# Nanobody designs against a Terasakiella pusilla Hpt domain-containing protein

Target, an Hpt domain-containing protein from Terasakiella pusilla: MQDDIQNKLALMQQNFRQKLWDVASDLQTWQTADRFDDLLFLTHKYAGSAGTFGLGETSERLKEFELKLKQLPHPVSDEEAIKLYQEASALLGTEQKND

Starting nanobody, numbered sequentially along the chain like the target: QVQLQESGGGLVQAGGSLTLSCAVSGLTSRNSVVGWFRQAPGKEREFVAAIRRSGGSTYYTDSVKGRFTISRDNAKNTVFLQMNSLKPEDTAVYYCAAAKVFIYSLLEDDEGYDYWGQGTQVTVSS

Predicted structure:
């Protein structure tokens, strides 16, 4: 019974990691500043969710990144936005590495 | 504040038609998607159809292709699901759902959707 609970929690965390990886991959394709508000939304969303799924370090890094985004002068250029999308992608992908 | 409200559910005979509506308020993202999910008694919630705001691309689960059509009236902020040639196996609670940011690999995953309506019952009798 306790082993069943631990297995379900581990599966839920792994499914959540896969969703982060899917989002990270999508972010690599973003090419314009038109997606900046989308980035801000996703950063906020996954900062909260990561903490819930036991990915506390990822959650803290995303919260810091969200503050950075909110403090940027607007509008950002396409070039600045692409760098930010790539930074977010790296943050979301960090937990998938095993060594 | 994004809100979704379904309407148009009801009882219909097999072979009949029904149109579901989803009134969408507060969803301003250009890259959003609105979709329909359904849950039959004793089954998991499953994807039915979705429509992107940008470009109007539509997506359907295989069992409804050719019978169901999803569409959008942007002037009224309403998404429709036209259901034709209904079968008893289409009986379910139908949910409207929205994702503020479209991510293709999450399109059919109910956990990819951020906002949900309360559901509307569709019952197809023999």
């Amino acid at each position: 019974m306790q082993d069943d609970i631990q297995n379900k929690l581990a599966l839920m965390q792994q499914n959540f990691r896969q969703k982060l990886w899917d989002v990270a991959s999508d972010l690599q394709t973003w090419q314009t500043a038109d997606r900046f508000d989308d980035l801000l939304f996703l950063t906020h969303k996954y900062a909260g969710s990561a903490g819930t799924f036991g990915l506390g370090e990822t959650s803290e890094r995303l919260k810091e990144f969200e503050l950075k985004l909110k403090q940027l002068p607007h509008p950002v250029s396409d070039e600045e936005a692409i760098k930010l999308y790539q930074e977010a992608s790296a943050l979301l992908g960090t937990e998938q590495k095993n060594d | 504040q994004v809100q979704l409200q379904e309407s148009g559910g009801g009882l219909v005979q097999a072979g009949g038609s029904l149109t579901l509506s989803c009134a969408v308020s507060g969803l301003t993202s250009r890259n959003s998607v609105v979709g329909w999910f359904r849950q039959a008694p004793g089954k998991e919630r499953e994807f039915v159809a979705a429509i992107r705001r940008s470009g109007g691309s539509t997506y359907y689960t295989d069992s409804v292709k050719g019978r169901f059509t999803i569409s959008r009236d942007n002037a009224k902020n309403t998404v429709f699901l036209q259901m034709n040639s209904l079968k008893p196996e289409d009986t379910a609670v139908y949910y409207c759902a929205a994702a503020k940011v479209f991510i293709y690999s999450l399109l059919e995953d109910d956990e990819g959707y951020d906002y949900w309506g309360q559901g509307t019952q569709v019952t197809v009798s023999s």

All structures and effects on binding described here were computed from predicted complexes, and none was measured.

## CDR3 and the target's helices

Design 1 made the CDR3 edits Tyr104His, Asp109Glu and Gly112Tyr in the starting nanobody, which served as the first template (the best design so far). Tyr104 had no stable contact, Asp109 formed a salt bridge with target Lys19, and Gly112 grazed target Lys45. Predicted affinity was essentially unchanged, and the template stayed. Glu109 kept the salt bridge, as expected of another acid, and His104 only brushed target Asp26. New backbone hydrogen bonds, from Tyr112 to target Lys45 and from Phe102 to target Arg35, brought no net benefit.

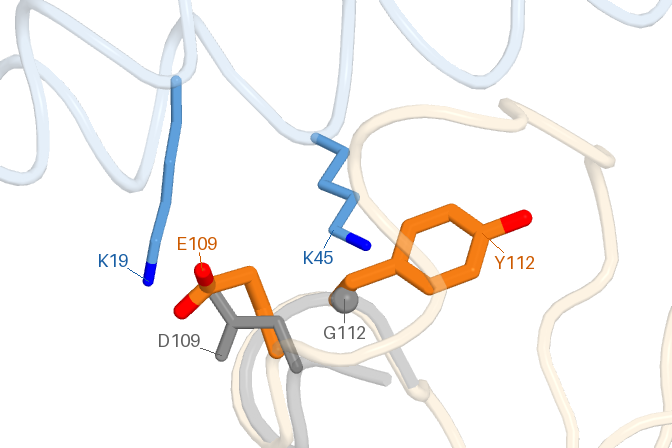
Asp109Glu and Gly112Tyr near target Lys19 and Lys45, with old side chains in gray, new ones in orange and target residues in blue. Only one of the repeated predictions is pictured each time, with dashes for its possible hydrogen bonds; only those that persist from model to model count as bonds in the text.

Design 2 combined Ile103Leu and Glu111Asp. Ile103 had rested against target Asp26, while Glu111 formed a salt bridge with target Lys19. The pair was predicted to strengthen binding and became the template. Leu103 reached target Leu42 as well as Asp26, and the shorter Asp111 lay against Lys19 while keeping the bridge. Closer packing at either site may have helped, even though binder Arg52 now came near the like-charged target Arg35.

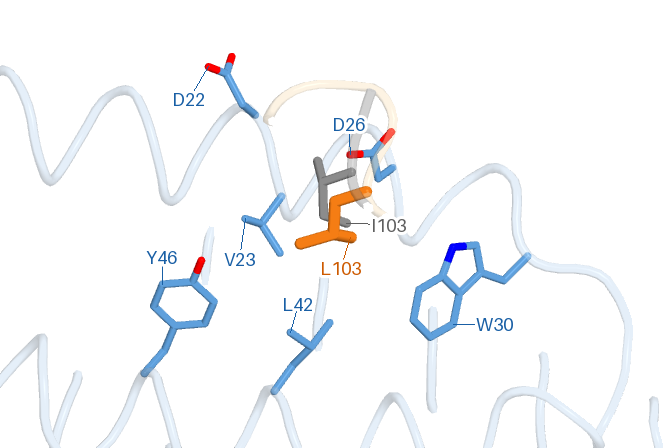
Ile103Leu among target Asp22, Val23, Asp26, Trp30, Leu42 and Tyr46.

Design 3 introduced two aromatic rings, Val101Phe and Leu103Tyr. Val101 had nestled among target Trp30, Asp38, Phe41 and Leu42, with Leu103 nearby against Asp26 and Leu42. This was a far poorer predicted binder, and the edits were dropped. The nanobody could not be placed reliably, so its contacts were unknown. The largely hydrophobic patch may have lacked room for the rings.

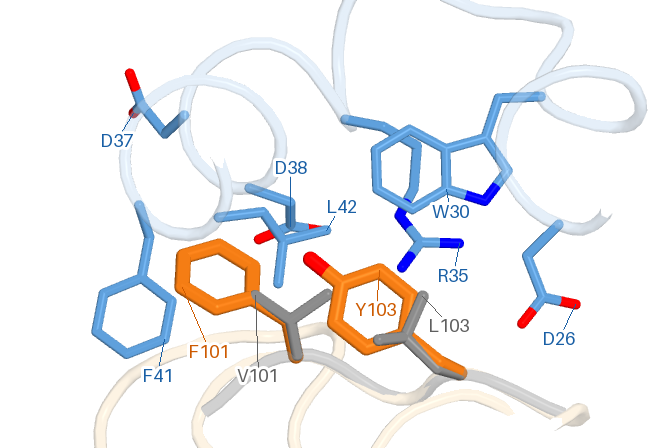
Val101Phe and Leu103Tyr overlaid on the template's pose, near target Asp26, Trp30, Asp38, Phe41 and Leu42.

Design 4 carried Phe102Leu, Tyr104His and Ser105Val. The backbones of Phe102 and Tyr104 had hydrogen-bonded to target Arg35 and Asp26, respectively, and Ser105 to target Asp22 and Asp26. Predicted affinity fell sharply, leaving the template in place. No trustworthy binding geometry emerged. Valine cannot supply serine's hydroxyl to these acidic residues, which was one possible cause, but the other edits could also have contributed.

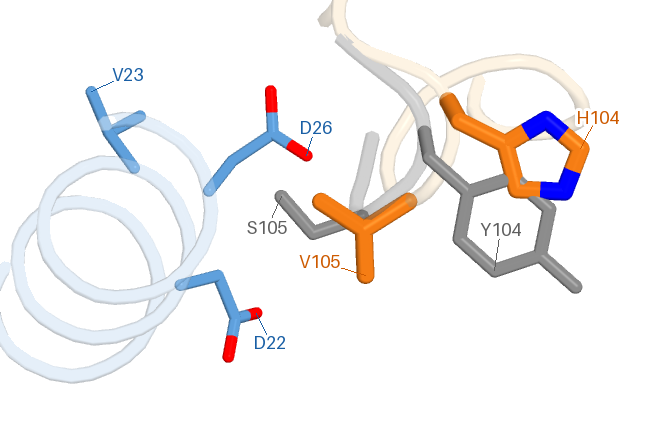
Ser105Val and Tyr104His beside target Asp22, Val23 and Asp26.

## The Lys19, Lys45 and Asp38 contacts

Design 5 paired Leu106Tyr with Asp114Glu. Leu106 had lain along target Lys19, and Asp114 formed a salt bridge with target Lys45. The modelled interaction got much weaker, and neither edit was kept. Tyr106 touched both Lys19 and target Val23, and Glu114 kept its bridge while meeting target Phe41. Binder Asp111 lost its packing against Lys19, but the contacts otherwise did little to explain so large a drop.

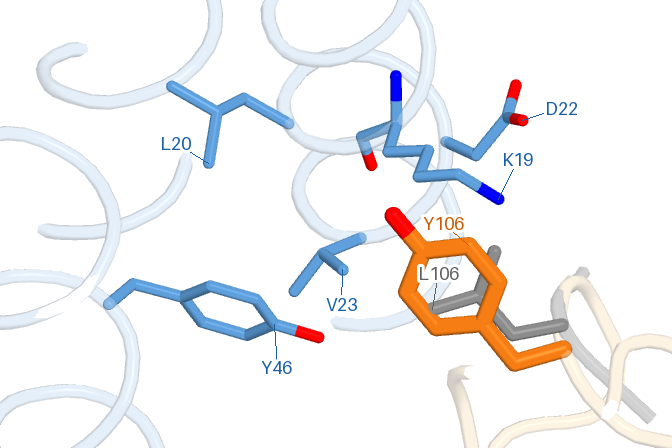
Leu106Tyr near target Lys19, Leu20, Asp22, Val23 and Tyr46.

Design 6 made Asn31Gly in CDR1, with Phe102Tyr and Asp111Gly in CDR3. Asn31 had leaned on target Arg35 and Asp38 and hydrogen-bonded to the latter. Phe102 bonded to Arg35 through its backbone, and Asp111 paired with target Lys19. The combination was predicted to be very harmful and was discarded. Tyr102 preserved the backbone bond, but the glycines made only glancing contact with Asp38 and Lys19. Removing these side chains probably cost both polar and packing interactions, and may have loosened the loops.

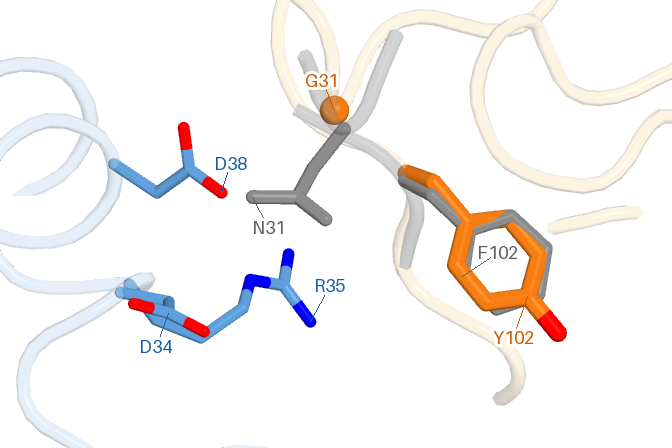
Asn31Gly and Phe102Tyr facing target Asp34, Arg35 and Asp38.

In design 7, Phe102Ile and Asp114Trp replaced the residue whose backbone bonded to target Arg35 and the acid that bridged to target Lys45. Binding was predicted to weaken greatly, so the template stood. The modelled arrangement was too uncertain to read. Tryptophan could not have kept the salt bridge, and a β-branched residue at 102 may have disturbed the loop.

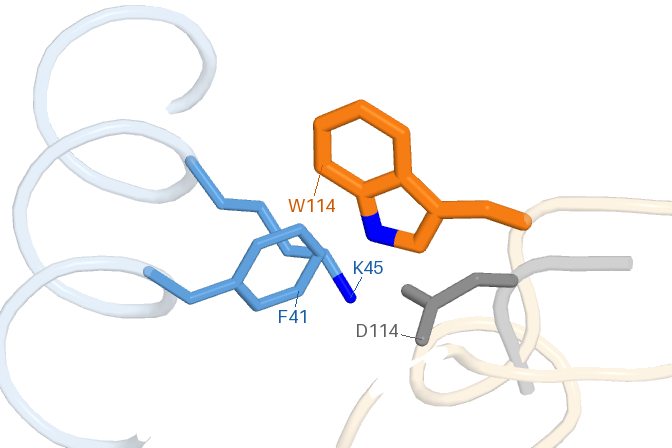
Asp114Trp next to target Phe41 and Lys45.

Design 8 brought together Leu103Phe and Asp109Ser. Leu103 had contacted target Asp26 and Leu42, whereas Asp109 only skimmed target Lys19 in this template. Predicted affinity dropped steeply, and the design was set aside. Phe103 spread onto target Val23 and Trp30, and Ser109 had no lasting contact. Meanwhile, binder Val101 lost target Leu42, and binder Asp111 lost its packing and salt bridge with Lys19. The ring may have gained its contacts by pushing the rest of CDR3 out of position.

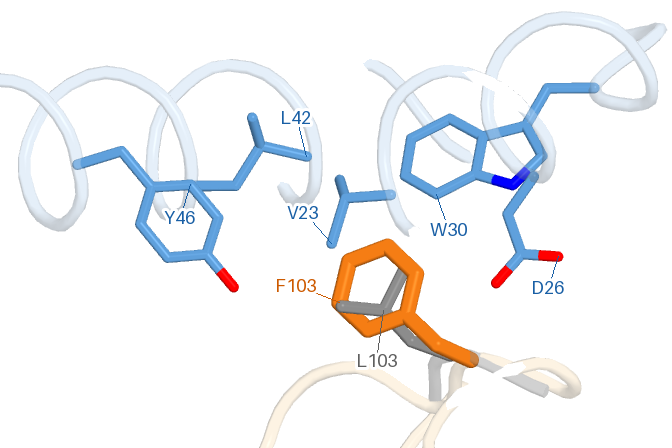
Leu103Phe among target Val23, Asp26, Trp30, Leu42 and Tyr46.

Design 9 used Phe102Leu and Leu106Phe. Phe102 had made the backbone bond to target Arg35, and Leu106 had rested on target Lys19. The result, a much poorer predicted binder, was not kept. It had no dependable placement on the target. Each edit echoed an earlier loss, Leu102 in design 4 and a ring at 106 in design 5, so either could have been responsible.

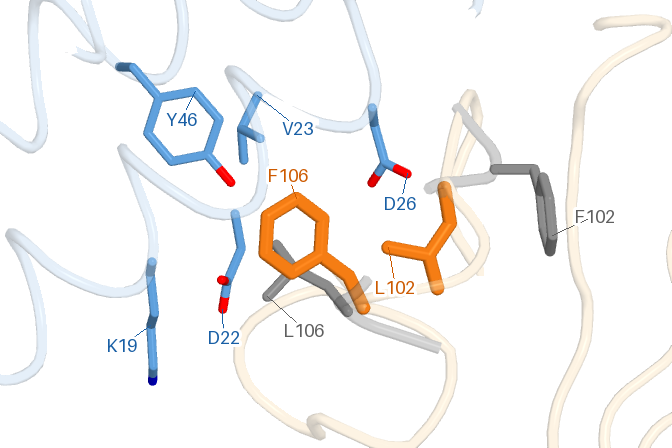
Leu106Phe and Phe102Leu overlaid on the template's pose, with target Lys19, Asp22, Val23, Asp26 and Tyr46.

## Around target Asp22, Asp26 and Asp34

Design 10 changed a continuous stretch with Leu103Ile, Tyr104Pro and Ser105Arg. Leu103 had touched target Asp26 and Leu42, the Tyr104 backbone bonded to Asp26, and Ser105 hydrogen-bonded to target Asp22 and Asp26. Predicted affinity rose, and this became the template. Ile103 settled against target Val23 and Asp26, Pro104 just brushed Asp26, and Arg105 lay along Asp22 and formed a salt bridge with it. A positive charge suits this acidic surface, and proline may have stiffened the loop. Together the edits outweighed the lost hydrogen bonds, including that from Phe102 to target Arg35.

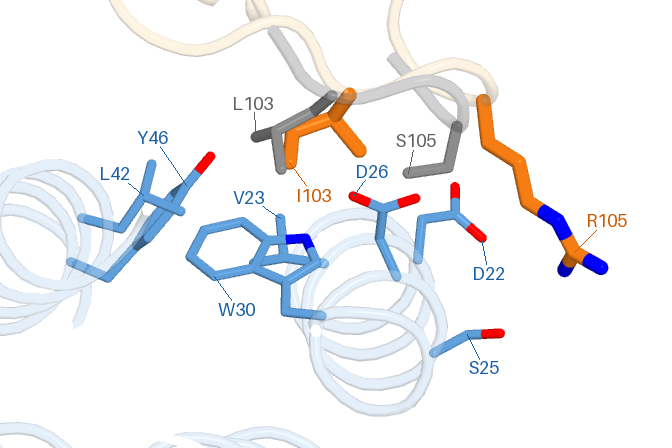
Leu103Ile and Ser105Arg near target Asp22, Val23, Ser25, Asp26 and Leu42.

Design 11 combined Ser54Arg in CDR2 with Ile103Leu. Ser54 had no regular partner, and Ile103 sat against target Val23 and Asp26. The modelled interaction got weaker, and the template was retained. Arg54 formed a salt bridge with target Asp34, and Leu103 added target Leu42. However, the bridges from binder Arg30 to Asp34 and from binder Arg105 to target Asp22 disappeared. The new arginine seemed merely to take over an existing partner.

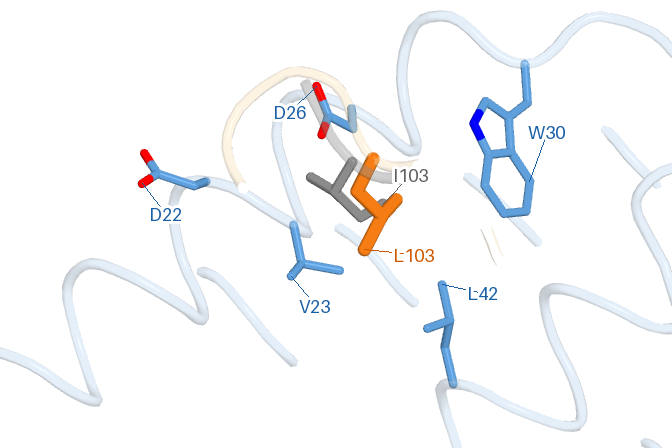
Ile103Leu with target Asp22, Val23, Asp26, Trp30 and Leu42.

Design 12 tested Ile103Leu alongside Ser32Asp in CDR1. Ser32 had no stable target contact, while Ile103 touched target Val23 and Asp26. These edits were predicted to be harmful and were dropped. Asp32 found no partner, Leu103 again reached target Leu42, and the same Arg30 and Arg105 salt bridges were lost. The repetition suggested that leucine, part of a gain in design 2, fitted less well beside Pro104 and Arg105.

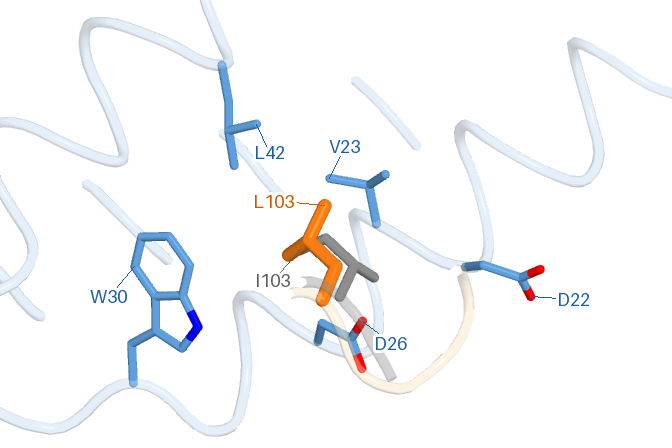
Ile103Leu between target Val23, Asp26 and Leu42, with Asp22 and Trp30 also drawn.

## CDR3 along Lys19, Phe41 and Lys45

Design 13 lengthened two acids through Asp110Glu and Asp111Glu. Asp110 had no steady partner, and Asp111 now made a backbone hydrogen bond with target Lys19. The edits were predicted to be harmless but no real help, so the template stayed. Glu110 remained unengaged, Glu111 rested against Lys19, and binder Asp109 formed a salt bridge with that lysine. With charge preserved, the loop apparently traded one way of holding Lys19 for another.

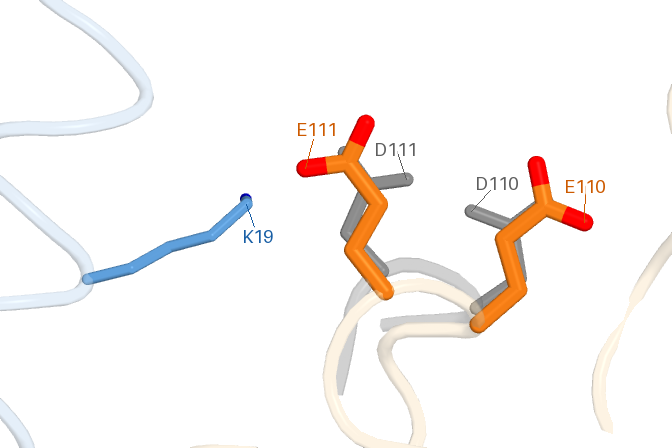
Asp111Glu and Asp110Glu near target Lys19.

Design 14 made Ser29Ile in CDR1 and Leu106Ile in CDR3. Ser29 had lightly touched target Asp38, and Leu106 lay against target Lys19 and Asp22. Predicted affinity fell a long way, and both edits were abandoned. The prediction gave no credible docking to inspect. Position 106 may require leucine's particular shape, or a hydrophobic residue at 29 may sit poorly beside Asp38.

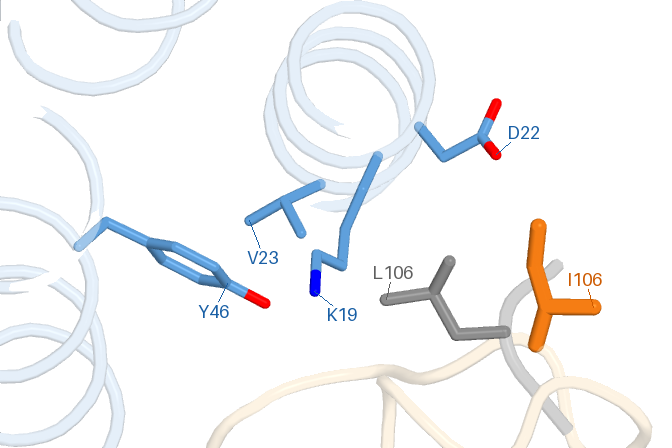
Leu106Ile overlaid on the template's pose, near target Lys19, Asp22, Val23 and Tyr46.

Design 15 carried Lys100Val and Glu108Asp. Lys100 had leaned on target Phe41, and Glu108 made no consistent contact. The modelled interaction stayed about as strong, and the template was unchanged. Val100 still met Phe41, while Asp108 remained free. This suggested that the lysine contributed through its hydrocarbon stem more than its charge.

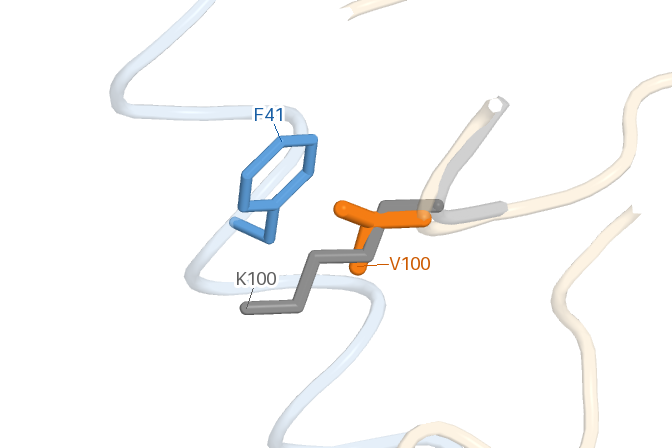
Lys100Val against target Phe41.

Design 16 applied Ile103Leu and Arg105Ser while keeping Pro104. Ile103 had contacted target Val23 and Asp26, and Arg105 formed the salt bridge with target Asp22. This was a poorer predicted binder and was not carried forward. Leu103 added target Leu42, and Ser105 restored its hydrogen bonds to Asp22 and Asp26. These apparently did not replace what isoleucine and arginine offered, implying that proline alone was unlikely to explain design 10.

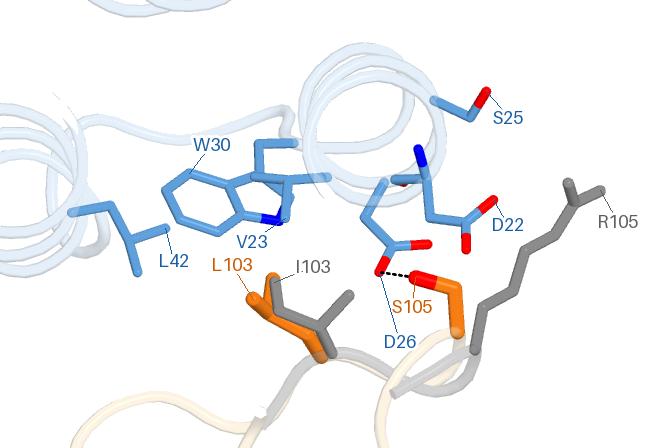
Ile103Leu and Arg105Ser near target Asp22, Val23, Ser25, Asp26 and Leu42.

Design 17 introduced Asp111Phe and Gly112Gln. Asp111 had held target Lys19 by a backbone hydrogen bond, and Gly112 grazed target Lys45. Binding was predicted to strengthen, and the design became the template. Phe111 fitted among target Phe16, Lys19, Lys45, Tyr46 and Ser49, and both new residues made backbone hydrogen bonds with Lys45. Binder Asp109 packed against Lys19 and formed a salt bridge with it. Burying a ring among aromatic residues and lysine stems was the likelier source of the gain, since a similar backbone bond at 112 accompanied no improvement in design 1. Neither edit was tested alone.

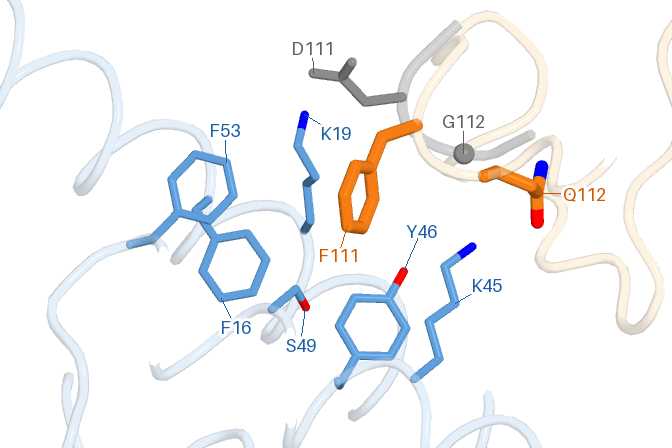
Asp111Phe and Gly112Gln with target Phe16, Lys19, Lys45, Tyr46, Ser49 and Phe53.

## The interface as a whole

Design 17 was the best overall, a far better predicted binder than the start, with a confidently modelled interface. Its net edits were Tyr104Pro, Ser105Arg, Glu111Phe and Gly112Gln.

Final nanobody: QVQLQESGGGLVQAGGSLTLSCAVSGLTSRNSVVGWFRQAPGKEREFVAAIRRSGGSTYYTDSVKGRFTISRDNAKNTVFLQMNSLKPEDTAVYYCAAAKVFIPRLLEDDFQYDYWGQGTQVTVSS

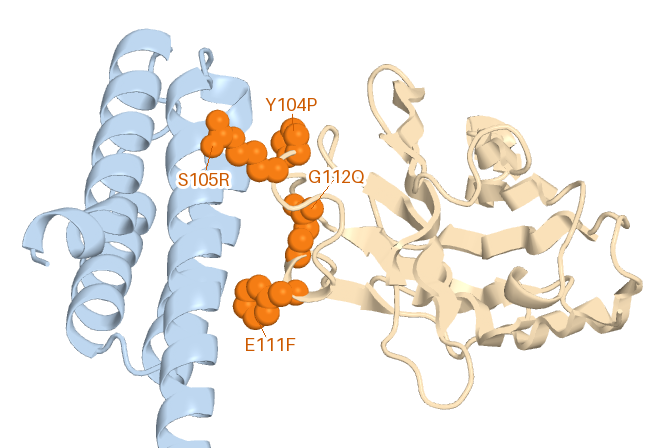
The final complex, with the target in pale blue, the binder in pale orange and side chains that differ from the start as orange spheres.

The predictions favored an interface carried mainly by CDR3, with compact aliphatic residues at its center. Val101 covered target Trp30, Asp38, Phe41 and Leu42, Ile103 met target Val23 and Asp26, and Leu106 lay on target Lys19 and Asp22. A ring was favored at binder position 111, beside target Phe16 and Tyr46, together with Gln112. Lysine or valine served at 100 against target Phe41.

Around this core, the predictions favored complementary polar groups. Binder Asp109 and Asp114 paired with target Lys19 and Lys45, while binder Arg30 and Asn31 engaged target Asp34 and Asp38. Arg105, following Pro104, lay against target Asp22, although its salt bridge was not evident in the final model.

The predictions disfavored designs with rings at binder positions 101, 103 or 106, leucine at 103 beside Pro104, glycines at 31 and 111, or replacements of Phe102 or Asp114. Because these edits always came with others, each is a caution rather than a rule. Added contacts tended not to pay when existing salt bridges were lost along the way.